# Substitutions in a minibinder for a C-deglycosylation enzyme subunit

The starting design is a 79-residue minibinder that sets two helices against a surface made mostly of loops. Its target is the beta subunit of a C-deglycosylation enzyme from an unclassified Novosphingobium, or possibly one domain of it.

Target sequence: MLPVERVIAENGLHICADGVRIDVRLPWYRSLPLSTIEIEALSIGGTPIDLTSVRFELEGKRWDFHQLAEQTDAFWFVLDQAQLLVPGQTLEPGSEHEVAVTIALYPPYIPGMRRSNSQKLTLKALEGKVQ

Starting binder: NHELRRMYKYLVKDFRAYTNAYNKTSSKDAKALIISAQSMIVKDMESLLEKAKGDPELSRKIIAALGIMRATIREFEGQ

In silico complex, binder last:
Amino acid sequence: MLPVERVIAENGLHICADGVRIDVRLPWYRSLPLSTIEIEALSIGGTPIDLTSVRFELEGKRWDFHQLAEQTDAFWFVLDQAQLLVPGQTLEPGSEHEVAVTIALYPPYIPGMRRSNSQKLTLKALEGKVQ
Amino acid sequence: NHELRRMYKYLVKDFRAYTNAYNKTSSKDAKALIISAQSMIVKDMESLLEKAKGDPELSRKIIAALGIMRATIREFEGQ
């Protein structure tokens, strides 16, 4: 299974003081600038999450999703995880939820290509250690 | 040529990240996935070499990198 087929990190659902965090992987075999990445969909327990409230975090920096298009020099490196931050969301520790994430990417070196990668995974809500 | 040099830099960085991951895992499935990704990076480096024909310094760097990358993949495939 290539990195392009993995979107949600194993054990990637975390409860934090300020909401829920979901660990995600770059679903591509090469590093890409954030300006070529879009988060198209997110759901928890079958409930779609309003993407305008969600923040993207990579290497300690945070953006609203609409800000990613301007990040031509910030790269998401292969094998690095990013976090989707869902503020105000509460989950019971140890409860299991179906998480669905769709990430689209358009590598700048493949003109006209836009690839949408989706994954749905049942995850246990873990007490977070990333705050 | 600035964009080509940026592409070269990140291809090398990604290949190295996969090499480090290969050396840290004991999973045969993970190792096979890493070799597959590295093989795709080599193909991208070959395509970049064609685009870099007008830049002799970058072309030499790409040729040297390809030599190392191909040798690394052969070593991994022989394990």

On binder helix 1, R6, Y10 and K13 lie along the target's D73, F75 and F77, while L11, D14 and Y18 meet its Y29–S31 loop, with D14 and Y18 also reaching V78. On helix 2, L33 sits by the target's N-terminus, and M40, I41 and D44 gather around target Y29.

Every structure here, and every gain, loss or tie, is computed rather than measured. Each design is built from and compared with the best so far, called the current lead. Substitutions always refer to the binder.

## Design 1: K13W+A21M

What's the likely effect of K13W+A21M?

Result: Likely a large loss in binding. On helix 1, K13 rests against target F77 and A21 only grazes target L79. With both enlarged, no reliable complex emerges. Crowding is possible, but neither substitution can be blamed individually.

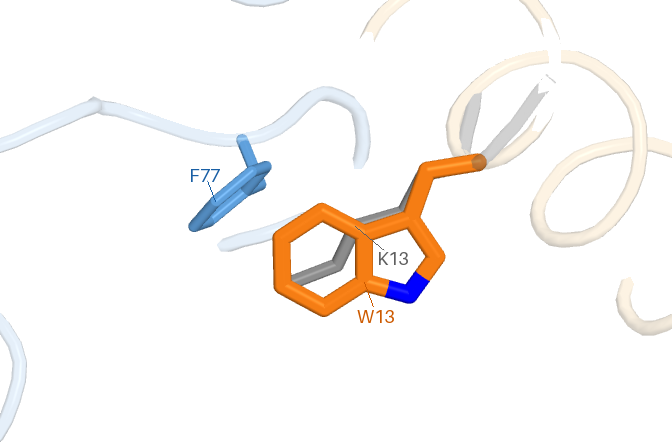
K13W overlaid on the earlier pose near F77, with the old side chain gray, the new one orange and target residues blue. Only one of the repeated predictions is pictured each time, with dashes for its possible hydrogen bonds; the text goes by what most predictions agree on, which may be fewer bonds.

## Design 2: K13E

Is K13E affinity-enhancing, affinity-reducing or neutral?

Result: Predicted to be strongly affinity-reducing. Lysine's contact with target F77 gives way to an uncertain binding mode. Glutamate is shorter and reverses the charge, which may suit this site poorly because the target's acidic D80 is nearby.

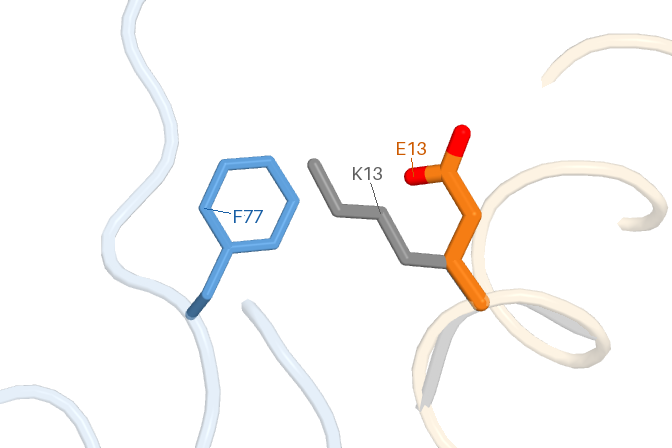
K13E overlaid on the earlier pose near target F77.

## Design 3: K13R

How does K13R alter recognition of the target?

Result: Predicted recognition improves, and this design becomes the current lead. Arginine touches target F77 just as lysine does, so the contacts alone don't explain the gain. It keeps the positive charge, and its flat guanidinium group may sit better against an aromatic ring.

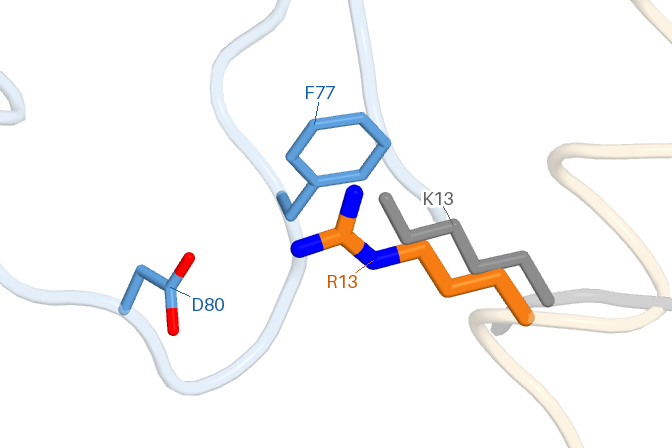
K13R with target F77 and D80.

## Design 4: D44V

Could D44V cost the binder some of its grip?

Result: Yes, the modelled grip loosens sharply. From helix 2, D44 hydrogen-bonds to target Y29 and forms a salt bridge with target R30. Valine can do neither, which probably explains why the binder finds no convincing placement.

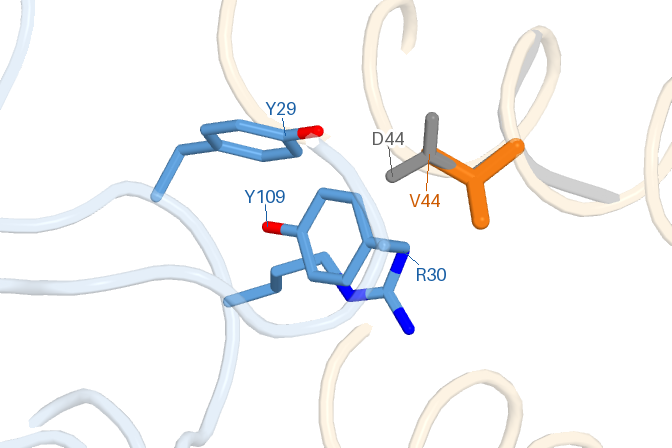
D44V overlaid on the earlier pose near target Y29, R30 and Y109.

## Design 5: D14F

What's the likely effect of D14F?

Result: Likely a large loss in binding. D14, on helix 1, nestles among target R30, S31 and V78 and hydrogen-bonds to both the backbone and side chain of S31. Phenylalanine's bulky ring cannot make those bonds, and the complex becomes uncertain.

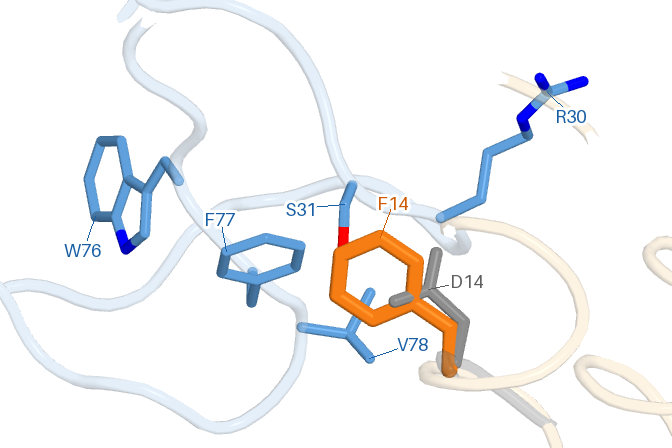
D14F overlaid on the earlier pose near target R30, S31 and V78.

## Design 6: L11Q

How would you classify L11Q: affinity-enhancing, affinity-reducing or neutral?

Result: Affinity-reducing, by prediction. Like leucine, glutamine touches target R30 from helix 1, but binder D14 loses its own contact with that arginine. Leucine's nonpolar shape may be better at holding R30 in position.

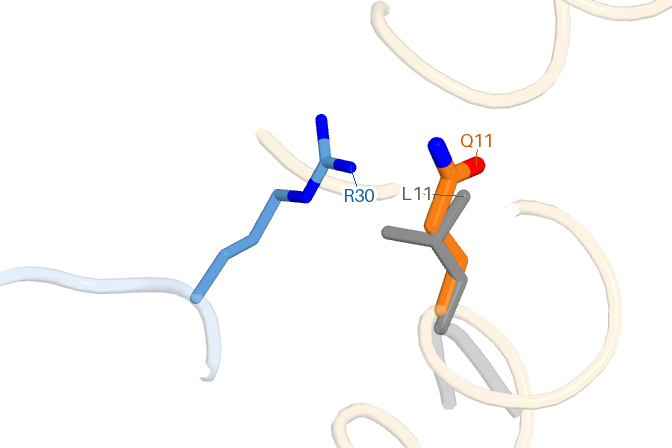
L11Q beside target R30.

## Design 7: D14Q

How does D14Q change the way the binder recognises the target?

Result: Predicted recognition worsens greatly. Aspartate's hydrogen bonds with target S31 are replaced by no dependable arrangement, even though glutamine is also polar. Together with D14F, this suggests that the site needs aspartate's short reach, its negative charge or both.

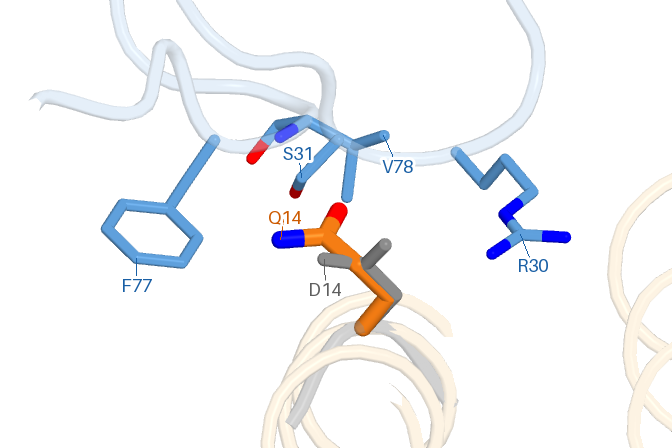
D14Q overlaid on the earlier pose near target R30, S31 and V78.

## Design 8: L33M

Could L33M weaken the binder's hold?

Result: No, the predicted hold stays about the same, and the current lead is retained. On helix 2, L33 touches target M1 in the lead, whereas methionine touches target P3. Either nonpolar side chain seems able to find a partner along the N-terminus.

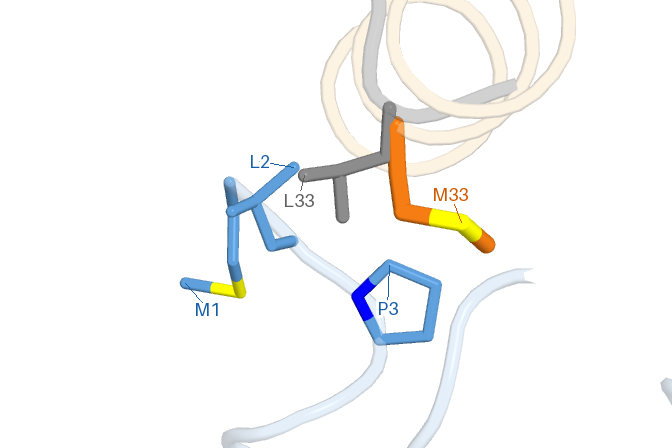
L33M with target M1, L2 and P3.

## Design 9: R13Q+S36Y

What's the likely effect of R13Q+S36Y?

Result: Likely a large loss in binding. R13 lies against target F77, while S36 on helix 2 has no lasting target contact. The variant cannot be placed with confidence. Losing the positive charge could be responsible, as could adding a bulky ring, and this design cannot separate them.

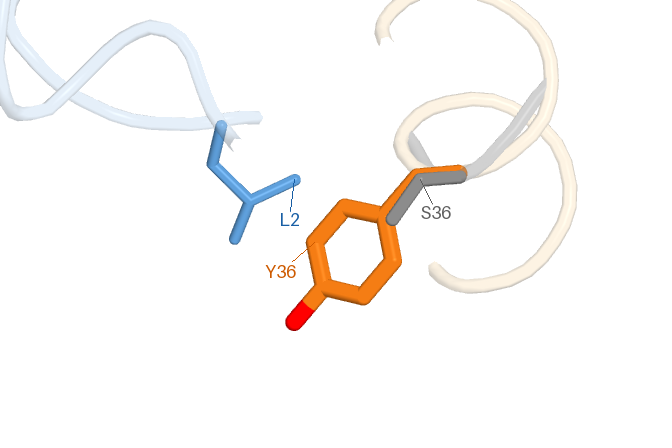
S36Y overlaid on the earlier pose near target L2.

## Design 10: Y18S

Is Y18S affinity-enhancing, affinity-reducing or neutral?

Result: Computed to be strongly affinity-reducing. Y18 extends from helix 1 to touch target Y29, V78 and L79 and hydrogen-bond to the Y29 backbone. Serine keeps a hydroxyl but has neither the reach nor the ring surface, a plausible reason that no clear binding mode remains.

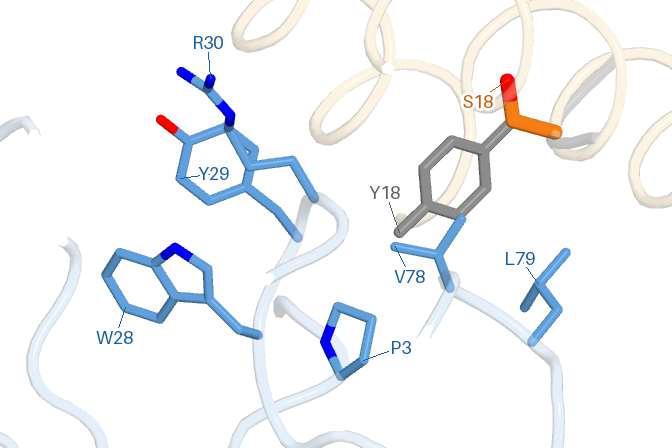
Y18S overlaid on the earlier pose near target Y29, V78 and L79.

## Design 11: Y18W

How does Y18W alter recognition of the target?

Result: Modelled recognition improves, making this the current lead. Tryptophan preserves tyrosine's contacts, including the hydrogen bond to the target's Y29 backbone, and also reaches target P3. Its larger ring system appears to fill this mostly nonpolar site better while still supplying a hydrogen-bond donor.

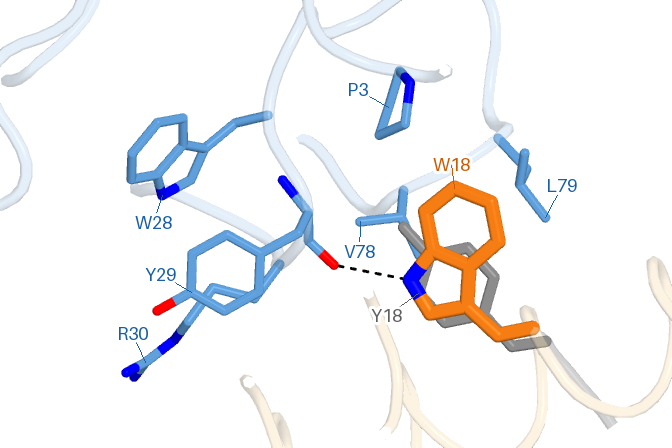
Y18W with target P3, Y29, V78 and L79.

## Design 12: L11F+R13M

Could L11F+R13M cost the binder some of its grip?

Result: Yes, the predicted grip loosens severely. In the current lead, L11 touches target R30, and R13 both meets target F77 and forms a salt bridge with target D80. The variant has no trustworthy placement. Methionine cannot keep that bridge and phenylalanine may crowd R30, but their separate effects are unknown.

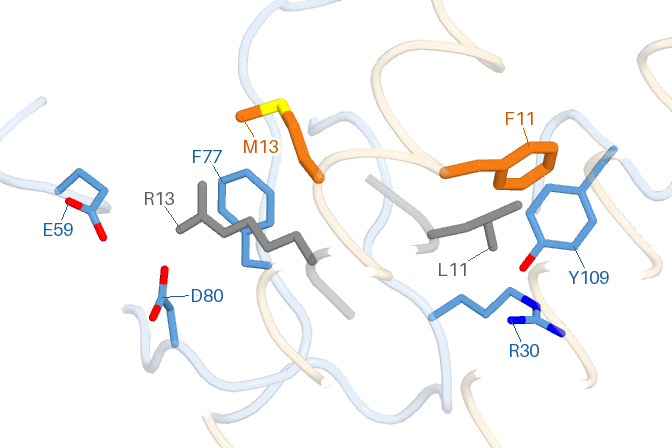
L11F+R13M with target R30, F77 and D80.

## Design 13: L33K

What's the likely effect of L33K?

Result: Likely a large loss in binding. L33 now lies against target L2, and with lysine there the complex is poorly defined. Since methionine is tolerated, the likelier problem is bringing a positive charge up to this nonpolar stretch.

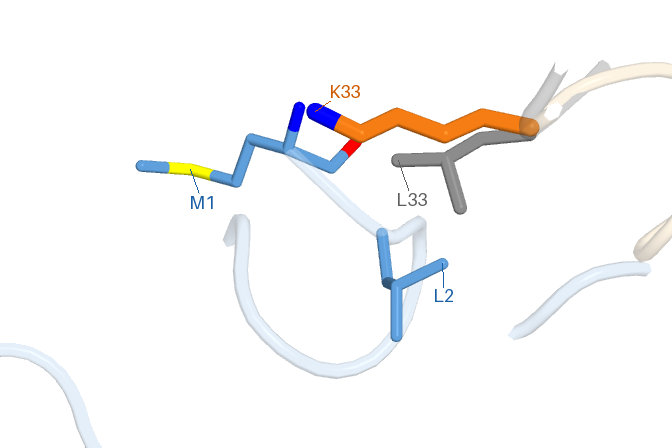
L33K with target M1 and L2.

## Design 14: S36D+A37P

Would you class S36D+A37P as affinity-enhancing, affinity-reducing or neutral?

Result: Predicted to be affinity-enhancing, so both substitutions enter the current lead. S36 only brushes target M1, and D36 has no persistent contact. A37 grazes target Y29, while P37 grazes V4 as well. Binder W18 also gains contact with target V4. Proline can bend a helix, so a subtle repositioning is possible, but neither substitution can take the credit alone.

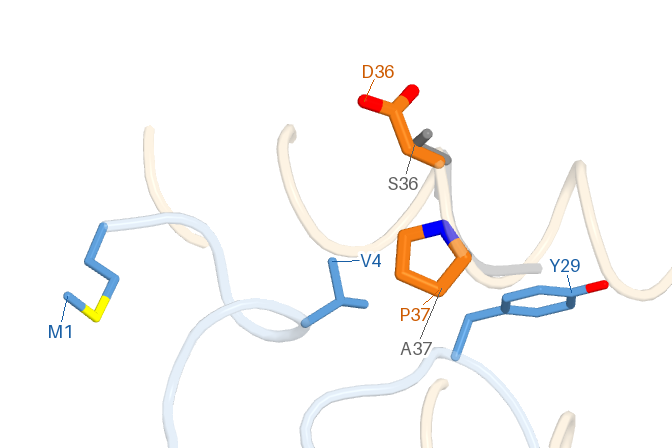
S36D+A37P with target M1, V4 and Y29.

## Design 15: M7E

How does M7E change recognition of the target?

Result: Computed recognition improves, and this design takes over as the current lead. M7, on helix 1, makes only glancing contact with target R30, whereas glutamate forms a salt bridge with it. Adding a negative partner for an arginine already engaged by binder D44 probably accounts for the gain.

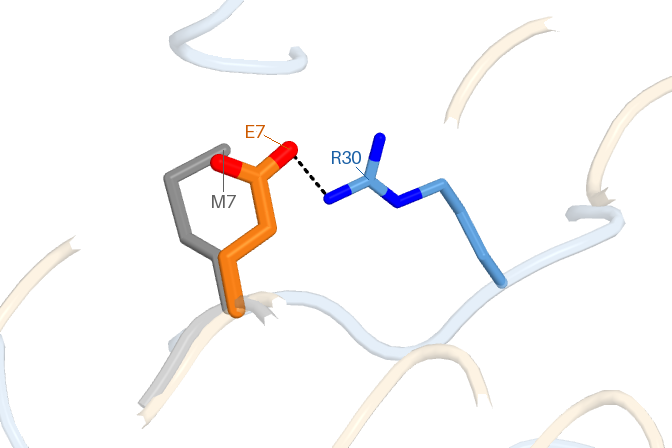
M7E beside target R30.

## Design 16: P37Y

Could P37Y loosen the binder's grip?

Result: No, the modelled grip stays much as before, and the current lead keeps P37. Both proline and tyrosine rest against target Y29. Binder W18 and L33 lose contact with target P3, while L33 picks up target V4 and E5. These changes may offset each other, and proline does not appear essential here.

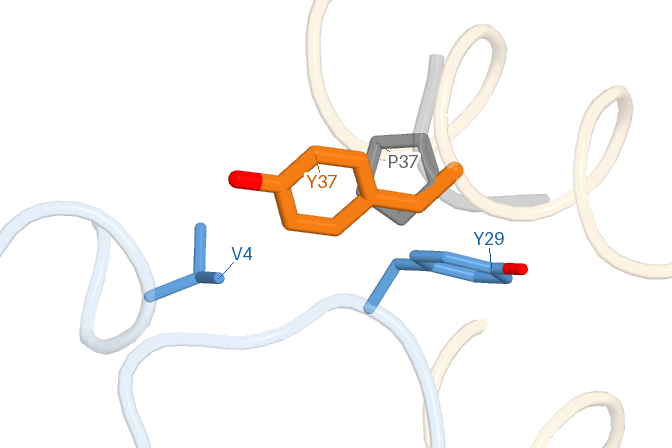
P37Y with target V4 and Y29.

## The best design overall

The best is design 15, which carries M7E+K13R+Y18W+S36D+A37P. It is predicted to bind far better than the starting design, with a confidently modelled interface.

Final binder: NHELRREYKYLVRDFRAWTNAYNKTSSKDAKALIIDPQSMIVKDMESLLEKAKGDPELSRKIIAALGIMRATIREFEGQ

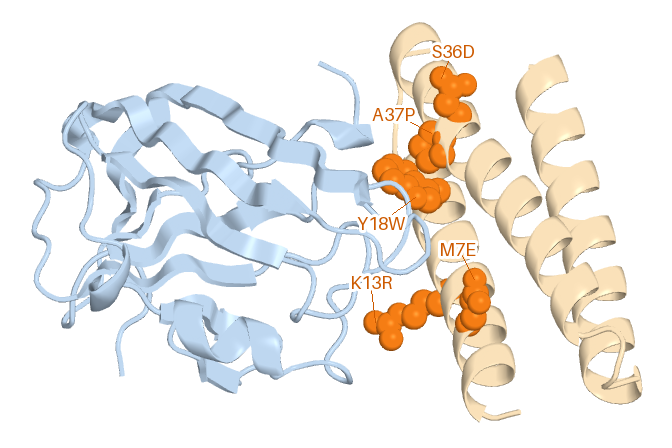
The final complex, with the target pale blue, the binder pale orange and side chains that differ from the start as orange spheres.

## What this target wants from a binder

The predictions favor acidic side chains around the target's Y29–S31 loop. Binder D14 hydrogen-bonds to S31, D44 engages Y29 and R30, and E7 adds a salt bridge to R30. Leucine is preferred to glutamine alongside them at position 11.

They also favor a large aromatic hydrogen-bond donor at binder position 18, with tryptophan the best tried, spanning target P3, V4, Y29, V78 and L79. Position 13 does best with arginine, which meets target F77 and D80, and position 33 suits nonpolar leucine or methionine. D36 and P37 help as a pair, though tyrosine serves about as well at 37. Binder R6 and Y10 cover target D73, F75 and F77, and M40 and I41 flank target Y29, but alternatives at those positions are untested.

The modelled losses argue against a bulkier, uncharged residue at binder position 14, a nonpolar replacement for D44, a small side chain at 18, a negative charge at 13 and a positive charge at 33.